# Fitting a minibinder to an L,D-TPase domain

The starting design is a 66-residue minibinder with three helices. It lays its central helix across the target, an L,D-TPase catalytic domain-containing protein from Alphaproteobacteria, with the outer helices touching on either side.

Target sequence: MTVTRRHFLASAAAAVFAAPAAAQTAEQRVVQIPYEWLPTDVELAAATQPGVIHVDLANTWLYWITGPQAARRYKIAVGAAGRNFRGQATIRRKAEWPSWTPTASMIRAEPHIYAQSAGGLPGGHPRNPLGARALYLYQGNRDTLYRIHGTPQPWTMGRSFSSGCIRMINEHMIDLYDRVPIGTRVVVG

Starting design: MSKFEIVKKELKKEKLFEDFSDEQLDLFVTNMFMDYIESQKDEEKPIEPEDVVKFAKEVMEEFKKQ

In silico complex, binder last:
């Protein structure tokens, strides 16, 4: 997938400034996310099928294709080299405020961080790493175990460090989630 | 002193985190541990507080350059 990033729509610039200011809370006052990370409508270099998610692992961008040469672009965090899913998948499940339980391996390795959460954390808990939303990637009937999910913590966007799941700032994840129906194809490259 | 408290204490000394409330710093340190642990290929190796501090500072420094 080749996309051009030179042509931001006029609404992207205005929306970017308005959204950060309008969304500020006491928690958000500590941290202002970079202007370039705000969801932005962009023009694509070549015609692309609308209604598809394209993930650019190398540059840490996710594109929701909205028209033949139009997409909404989101900043993401991705997995470390060799840990990412690559190829095509379909979103078969969506969850608002998913619960989270640390794995036995996590608890064994660092019990002082994880043991008190061994029973699971409810959706919305400040320490729950899945954040506000999750999209679940399947190949046919097989759950790939890869997710696109939120995070309340913006610090690692643009980094390639995770075990393979794609992370998005919660507000951006909600914006994507509300646009993406079950059945949506995802191309990861 | 726990690994968590060691990391939190070290980060409190840094100008990078001067605007964080105590609760915000707790959540940040928790997240940095989770992310650092996830970033390691060999999960059998013990996680040292110094490595988490280094990781957390690098993450925040890069974030603020944006």
């Amino acid at each position: 997938m080749t996309v051009t990033r030179r042509h931001f729509l006029a609404s992207a610039a205005a929306a970017v400034f308005a959204a950060p200011a309008a969304a500020q809370t006491a928690e958000q006052r500590v941290v202002q996310i970079p202007y370039e990370w705000l969801p932005t409508d962009v023009e694509l270099a070549a015609a692309t099928q609308p209604g598809v998610i394209h993930v650019d692992l190398a540059n840490t961008w996710l594109y929701w294709i909205t028209g033949p040469q139009a997409a909404r672009r989101y900043k993401i965090a991705v997995g470390a080299a060799g840990r990412n899913f690559r190829g095509q998948a379909t979103i078969r499940r969506k969850a608002e405020w998913p619960s989270w339980t640390p794995t036995a391996s996590m608890i064994r390795a660092e019990p002082h961080i994880y043991a008190q959460s061994a029973g699971g954390l409810p959706g919305g808990h400040p320490r729950n790493p899945l954040g506000a939303r999750a999209l679940y990637l399947y190949q046919g009937n097989r759950d790939t175990l890869y997710r696109i999910h939120g995070t309340p913590q913006p610090w690692t966007m643009g980094r390639s460090f995770s075990s393979g799941c794609i992370r998005m700032i919660n507000e951006h994840m909600i914006d994507l989630y509300d646009r993406v129906p079950i059945g949506t194809r995802v191309v990861v490259g | 002193m726990s690994k968590f408290e060691i990391v939190k204490k070290e980060l409190k000394k840094e100008k990078l985190f001067e605007d964080f409330s105590d609760e915000q710093l707790d959540l940040f340190v928790t997240n940095m541990f989770m992310d650092y642990i996830e970033s390691q290929k060999d999960e059998e190796k013990p996680i040292e507080p110094e490595d988490v501090v280094k990781f957390a500072k690098e993450v925040m420094e890069e974030f603020k350059k944006q």

The central helix runs past the target's Trp155, Arg127 and Tyr114 and forms salt bridges with its Arg167. The first helix meets the target's Ile113, while the third reaches its Trp37 and Trp155.

All structures and binding outcomes here are computed, with no experimental measurement behind them. Each mutant is made from the best design so far, the working design, and compared with it.

## Along the central helix

With valine in place of the binder's Phe33, is the mutant a stronger or a weaker binder than the working design?

Result: Neither; predicted binding is about equal. Phe33 rests against the target's Ile113, while the smaller valine finds no lasting contact. The ring seems dispensable, though the working design keeps it.

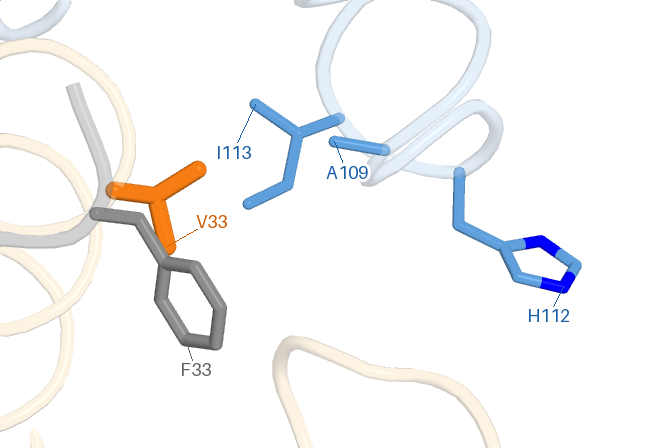
Valine in place of Phe33 near the target's His112 and Ile113, with the old side chain gray, the new one orange and target residues blue. Dashes in these pictures mark polar contacts in a single prediction; the text goes by what most predictions agree on, which may be fewer bonds.

Does leucine in place of the binder's Gln24 leave the target more firmly bound?

Result: Yes, more firmly, by prediction. On the target, glutamine touches Val30, whereas leucine lies against Glu27 and Trp155. A nonpolar side chain probably suits the large tryptophan ring better than an amide does. Leu24 joins the working design.

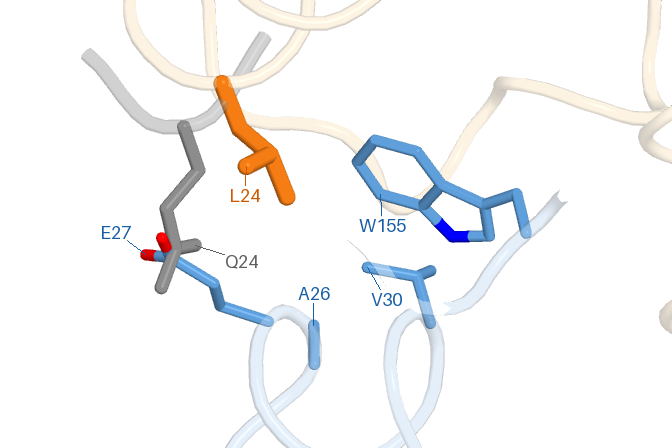
Leucine in place of Gln24, with the target's Glu27, Val30 and Trp155.

Will the target be held less tightly with glutamine in place of the binder's Asp35?

Result: Yes, predicted binding is weaker. Aspartate forms a salt bridge with the target's Arg167 and touches its Phe161. Glutamine keeps the Phe161 contact and hydrogen bonds to the target's Thr156, but that apparently cannot replace the charge pairing. Asp35 stays.

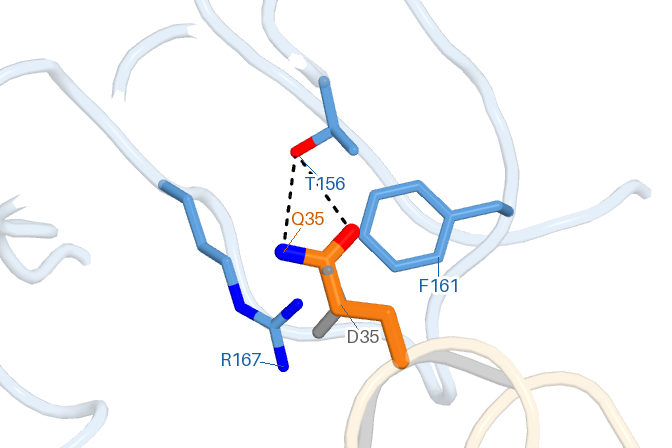
Glutamine in place of Asp35, with the target's Thr156, Phe161 and Arg167.

## The C-terminal tip and the patch around the target's Glu110

Does methionine in place of the binder's terminal Gln66 make a better or a worse binder?

Result: A worse one, as modelled. Both side chains lie against the target's Pro34 and Trp37, so the contacts here don't explain the drop, although the binder's nearby Phe63 does lose touch with the target's Ile33. Gln66 stays.

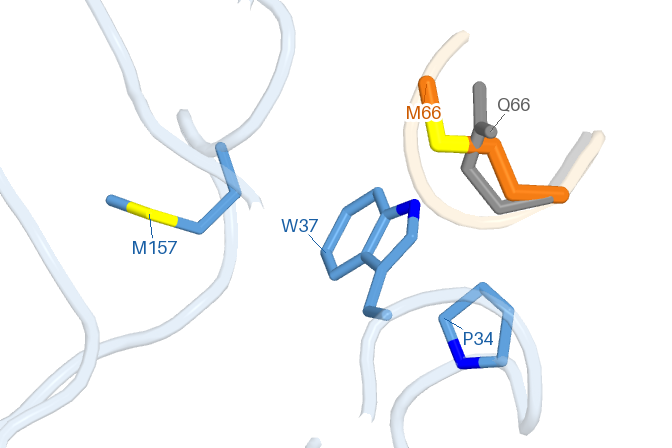
Methionine in place of Gln66, with the target's Pro34 and Trp37.

What's the verdict on histidine in place of the binder's Phe33?

Result: Indifferent, with no real change in predicted binding. Either ring sits against the target's Glu110 and Ile113, so this spot appears to accept a more polar side chain. Phenylalanine remains.

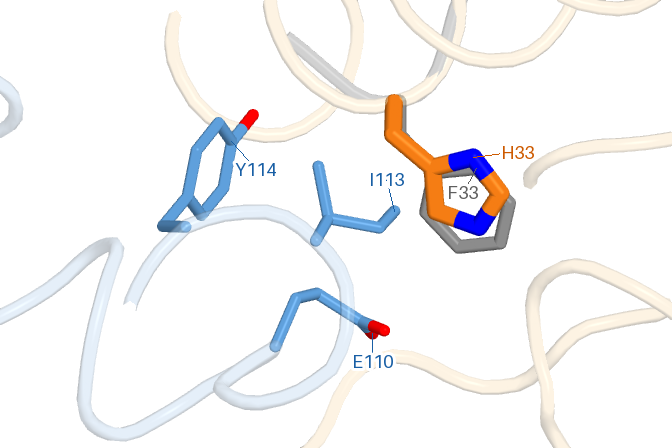
Histidine in place of Phe33, with the target's Glu110, Ile113 and Tyr114.

Is the mutant with leucine in place of the binder's Ile47 a stronger binder or a weaker one?

Result: Neither; it is expected to bind equivalently. In the loop after the central helix, isoleucine only grazes the target's Glu110, and leucine settles against it. Closer nonpolar contact with a charged residue probably offers little, and Ile47 is kept.

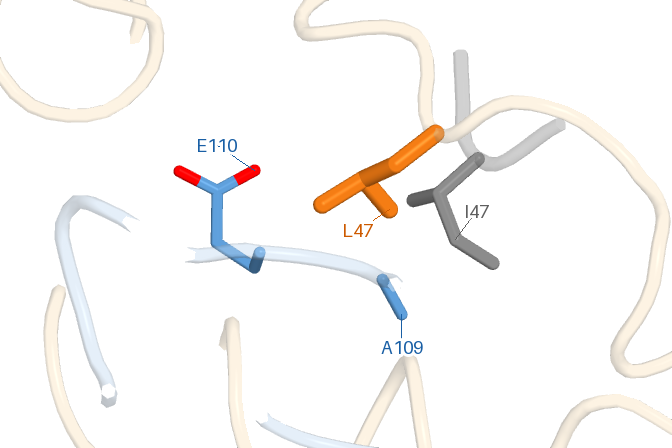
Leucine in place of Ile47, with the target's Ala109 and Glu110.

## The middle of the central helix

Is the target bound more firmly with phenylalanine in place of the binder's Asn31?

Result: Yes, the prediction is firmer binding. Asparagine only brushes the target's Gln153 and Trp155. Phenylalanine reaches Arg127, Asn128, Pro129, Pro152 and Gln153 in the target's loops. Prolines make good partners for an aromatic ring, which likely fills space that asparagine leaves open. Phe31 is carried forward.

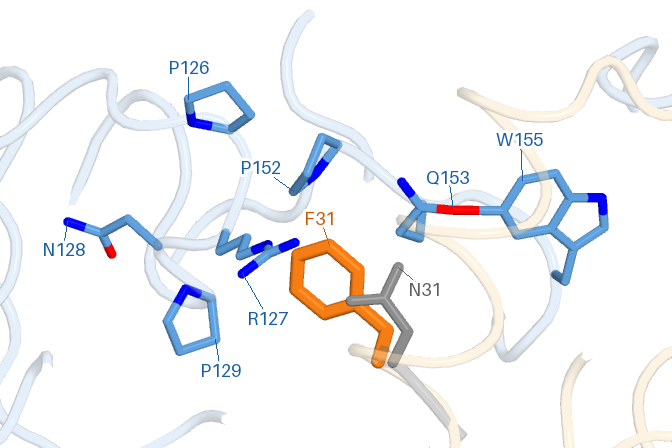
Phenylalanine in place of Asn31, with the target's Arg127, Asn128, Pro129, Pro152 and Gln153.

Will valine in place of the binder's Thr30 loosen the hold on the target?

Result: No, the modelled hold is tighter. Valine keeps threonine's contact with the target's Arg127 and its backbone hydrogen bond to the target's Tyr114, and adds contact with the target's Ile113. Swapping a hydroxyl for a methyl preserves the shape and plausibly suits that nonpolar neighbor. Val30 enters the working design.

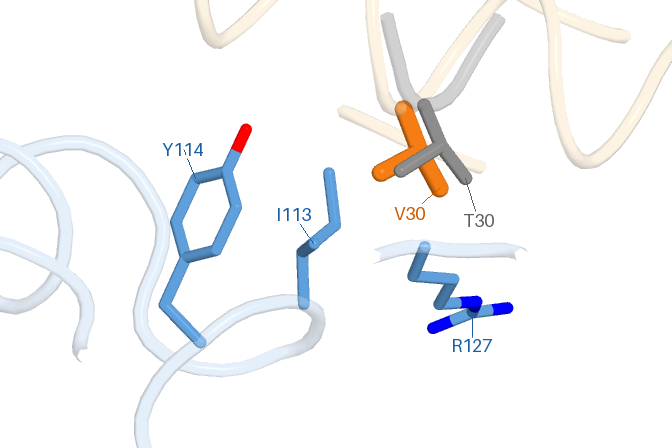
Valine in place of Thr30, with the target's Ile113, Tyr114 and Arg127.

Does tyrosine in place of the binder's Phe33 make the binder better or worse?

Result: Neither; predicted binding stays comparable. Phenylalanine now touches the target's Glu110, Ile113 and Tyr114, while tyrosine leans toward its His112 and Ile113. As with valine and histidine, the contact details seem to matter little, and Phe33 stays.

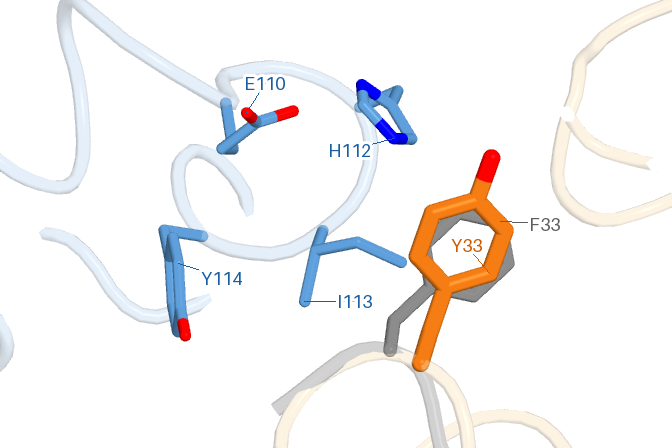
Tyrosine in place of Phe33, with the target's Glu110, His112, Ile113 and Tyr114.

## Around the target's tryptophans and prolines

What's the verdict on serine in place of the binder's Phe63?

Result: Unfavorable, with much weaker predicted binding. From the third helix, phenylalanine spans the target's Ile33, Trp37 and Trp155. Serine retains only Trp155, probably leaving a hydrophobic patch uncovered. Phe63 is kept.

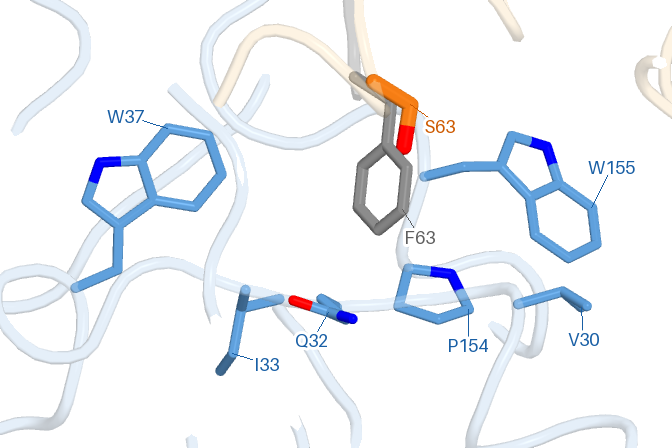
Serine in place of Phe63, with the target's Ile33, Trp37 and Trp155.

With proline in place of the binder's Phe31, is the mutant stronger or weaker?

Result: Far weaker, by prediction. Phenylalanine nestles among the target's Arg127, Pro129, Pro152 and Gln153, but the mutant cannot be placed reliably, so its contacts are unknown. Proline removes the aromatic ring and lacks the backbone NH a helix relies on, and either could be responsible. Phe31 stays.

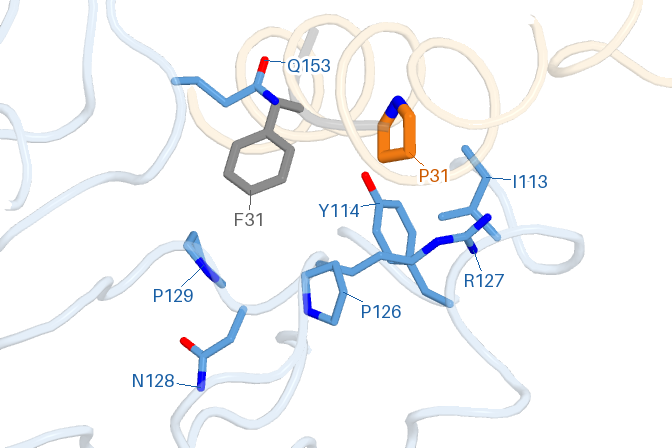
Proline in place of Phe31, laid onto the earlier design's pose, with the target's Arg127, Pro129 and Gln153.

Does isoleucine in place of the binder's Met34 secure the target more firmly?

Result: No, just about as firmly in the model. Both side chains fit against the target's Trp100, Met106, Tyr114 and Pro129, although the backbone hydrogen bond to Tyr114 disappears. This largely hydrophobic pocket seems to accept either shape. Met34 remains.

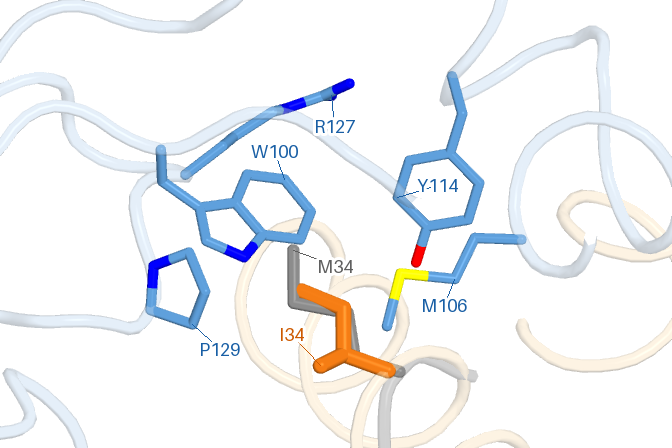
Isoleucine in place of Met34, with the target's Trp100, Met106, Tyr114 and Pro129.

## The outer helices and their loops

Will the target be bound less tightly with arginine in place of the binder's Glu5?

Result: No, about equally tightly, as computed. This first-helix glutamate just skims the target's His112, and arginine has no consistent partner. The position is probably too peripheral for reversing its charge to matter. Glu5 is kept.

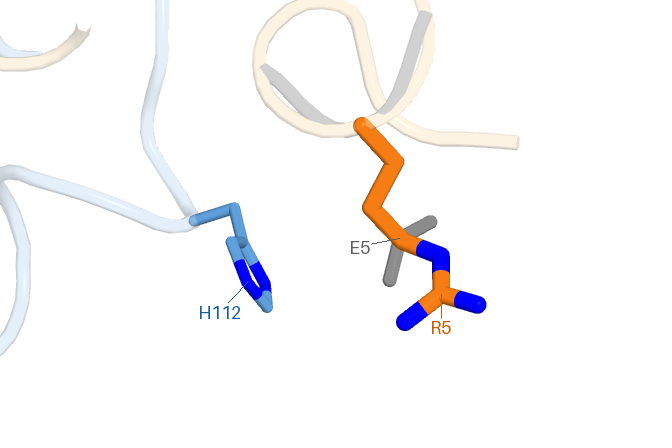
Arginine in place of Glu5, with the target's His112.

Does tryptophan in place of the binder's Val59 give a better or a worse binder?

Result: A far worse one, by prediction. Valine, on the third helix, tucks against the target's Trp155 and Arg159. Tryptophan hydrogen bonds to the Trp155 backbone and reaches the target's Thr156 and Phe161. Meanwhile, the binder's Asp35 loses contact with Phe161, and its Glu38 loses a salt bridge with the target's Arg167. The bulky ring seems to crowd the neighboring interface, and Val59 stays.

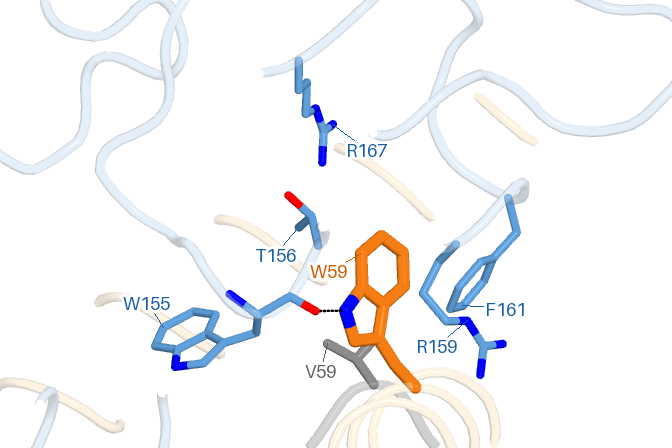
Tryptophan in place of Val59, with the target's Trp155, Thr156, Arg159, Phe161 and Arg167.

What's the verdict on asparagine in place of the binder's Ser2?

Result: Indifferent; expected binding hardly changes. Serine, near the N-terminus, touches the target's His112, and asparagine makes no stable contact. The binder's Lys3 gains a salt bridge with the target's Glu110, which may offset a minor loss. Ser2 remains.

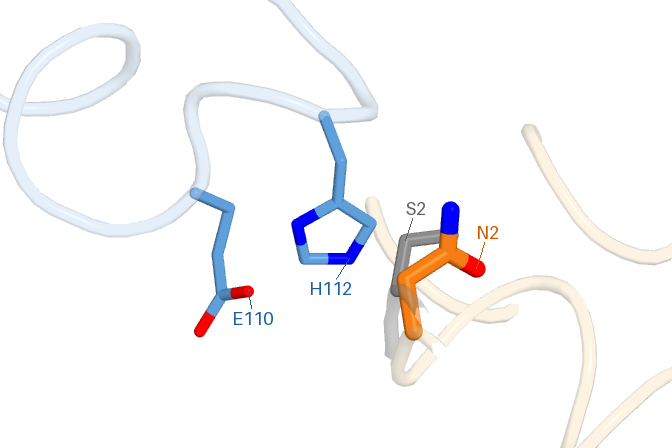
Asparagine in place of Ser2, with the target's Glu110 and His112.

Is the mutant with leucine in place of the binder's Phe20 stronger or weaker?

Result: Weaker, according to the prediction. From the loop before the central helix, phenylalanine presses against the target's Val30 and Trp155. Leucine only grazes the target's Val31 and Trp155, and the binder's Leu24 loses that tryptophan too. The larger ring likely holds this nonpolar cluster together, so Phe20 stays.

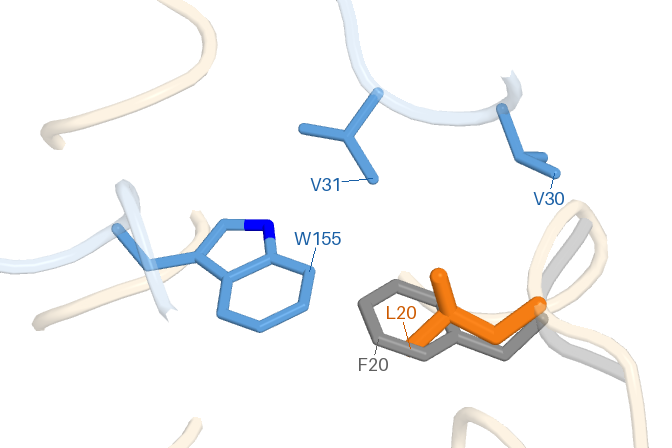
Leucine in place of Phe20, with the target's Val30, Val31 and Trp155.

## The whole interface

The best design overall carries leucine in place of Gln24, valine in place of Thr30 and phenylalanine in place of Asn31. It is predicted to bind far better than the starting design, and its interface is modelled with confidence.

Final design: MSKFEIVKKELKKEKLFEDFSDELLDLFVVFMFMDYIESQKDEEKPIEPEDVVKFAKEVMEEFKKQ

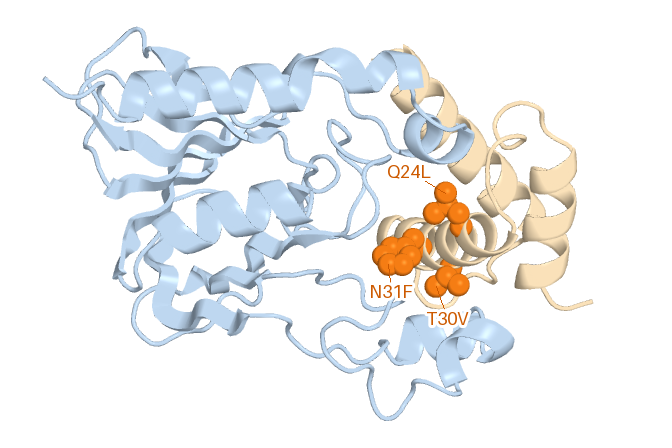
The final complex, with the target pale blue, the binder pale orange and the side chains that differ from the start as orange spheres.

The predictions favor nonpolar side chains along the binder's central helix: leucine at 24 beside the target's Trp155, valine at 30 beside its Ile113, and phenylalanine at 31 between its Pro129 and Pro152. They also favor keeping the binder's Phe20 and Phe63 around Trp155, a compact residue at 59, and the charge of Asp35 opposite the target's Arg167. The binder's Glu38 pairs with that arginine too, but is untested on its own.

Binder position 34 takes methionine or isoleucine, and positions 2, 5, 33 and 47 tolerate the mutations tried. The changes to avoid, as modelled, are proline at 31, tryptophan at 59, smaller side chains at 20 or 63, a neutral amide at 35 and methionine at 66.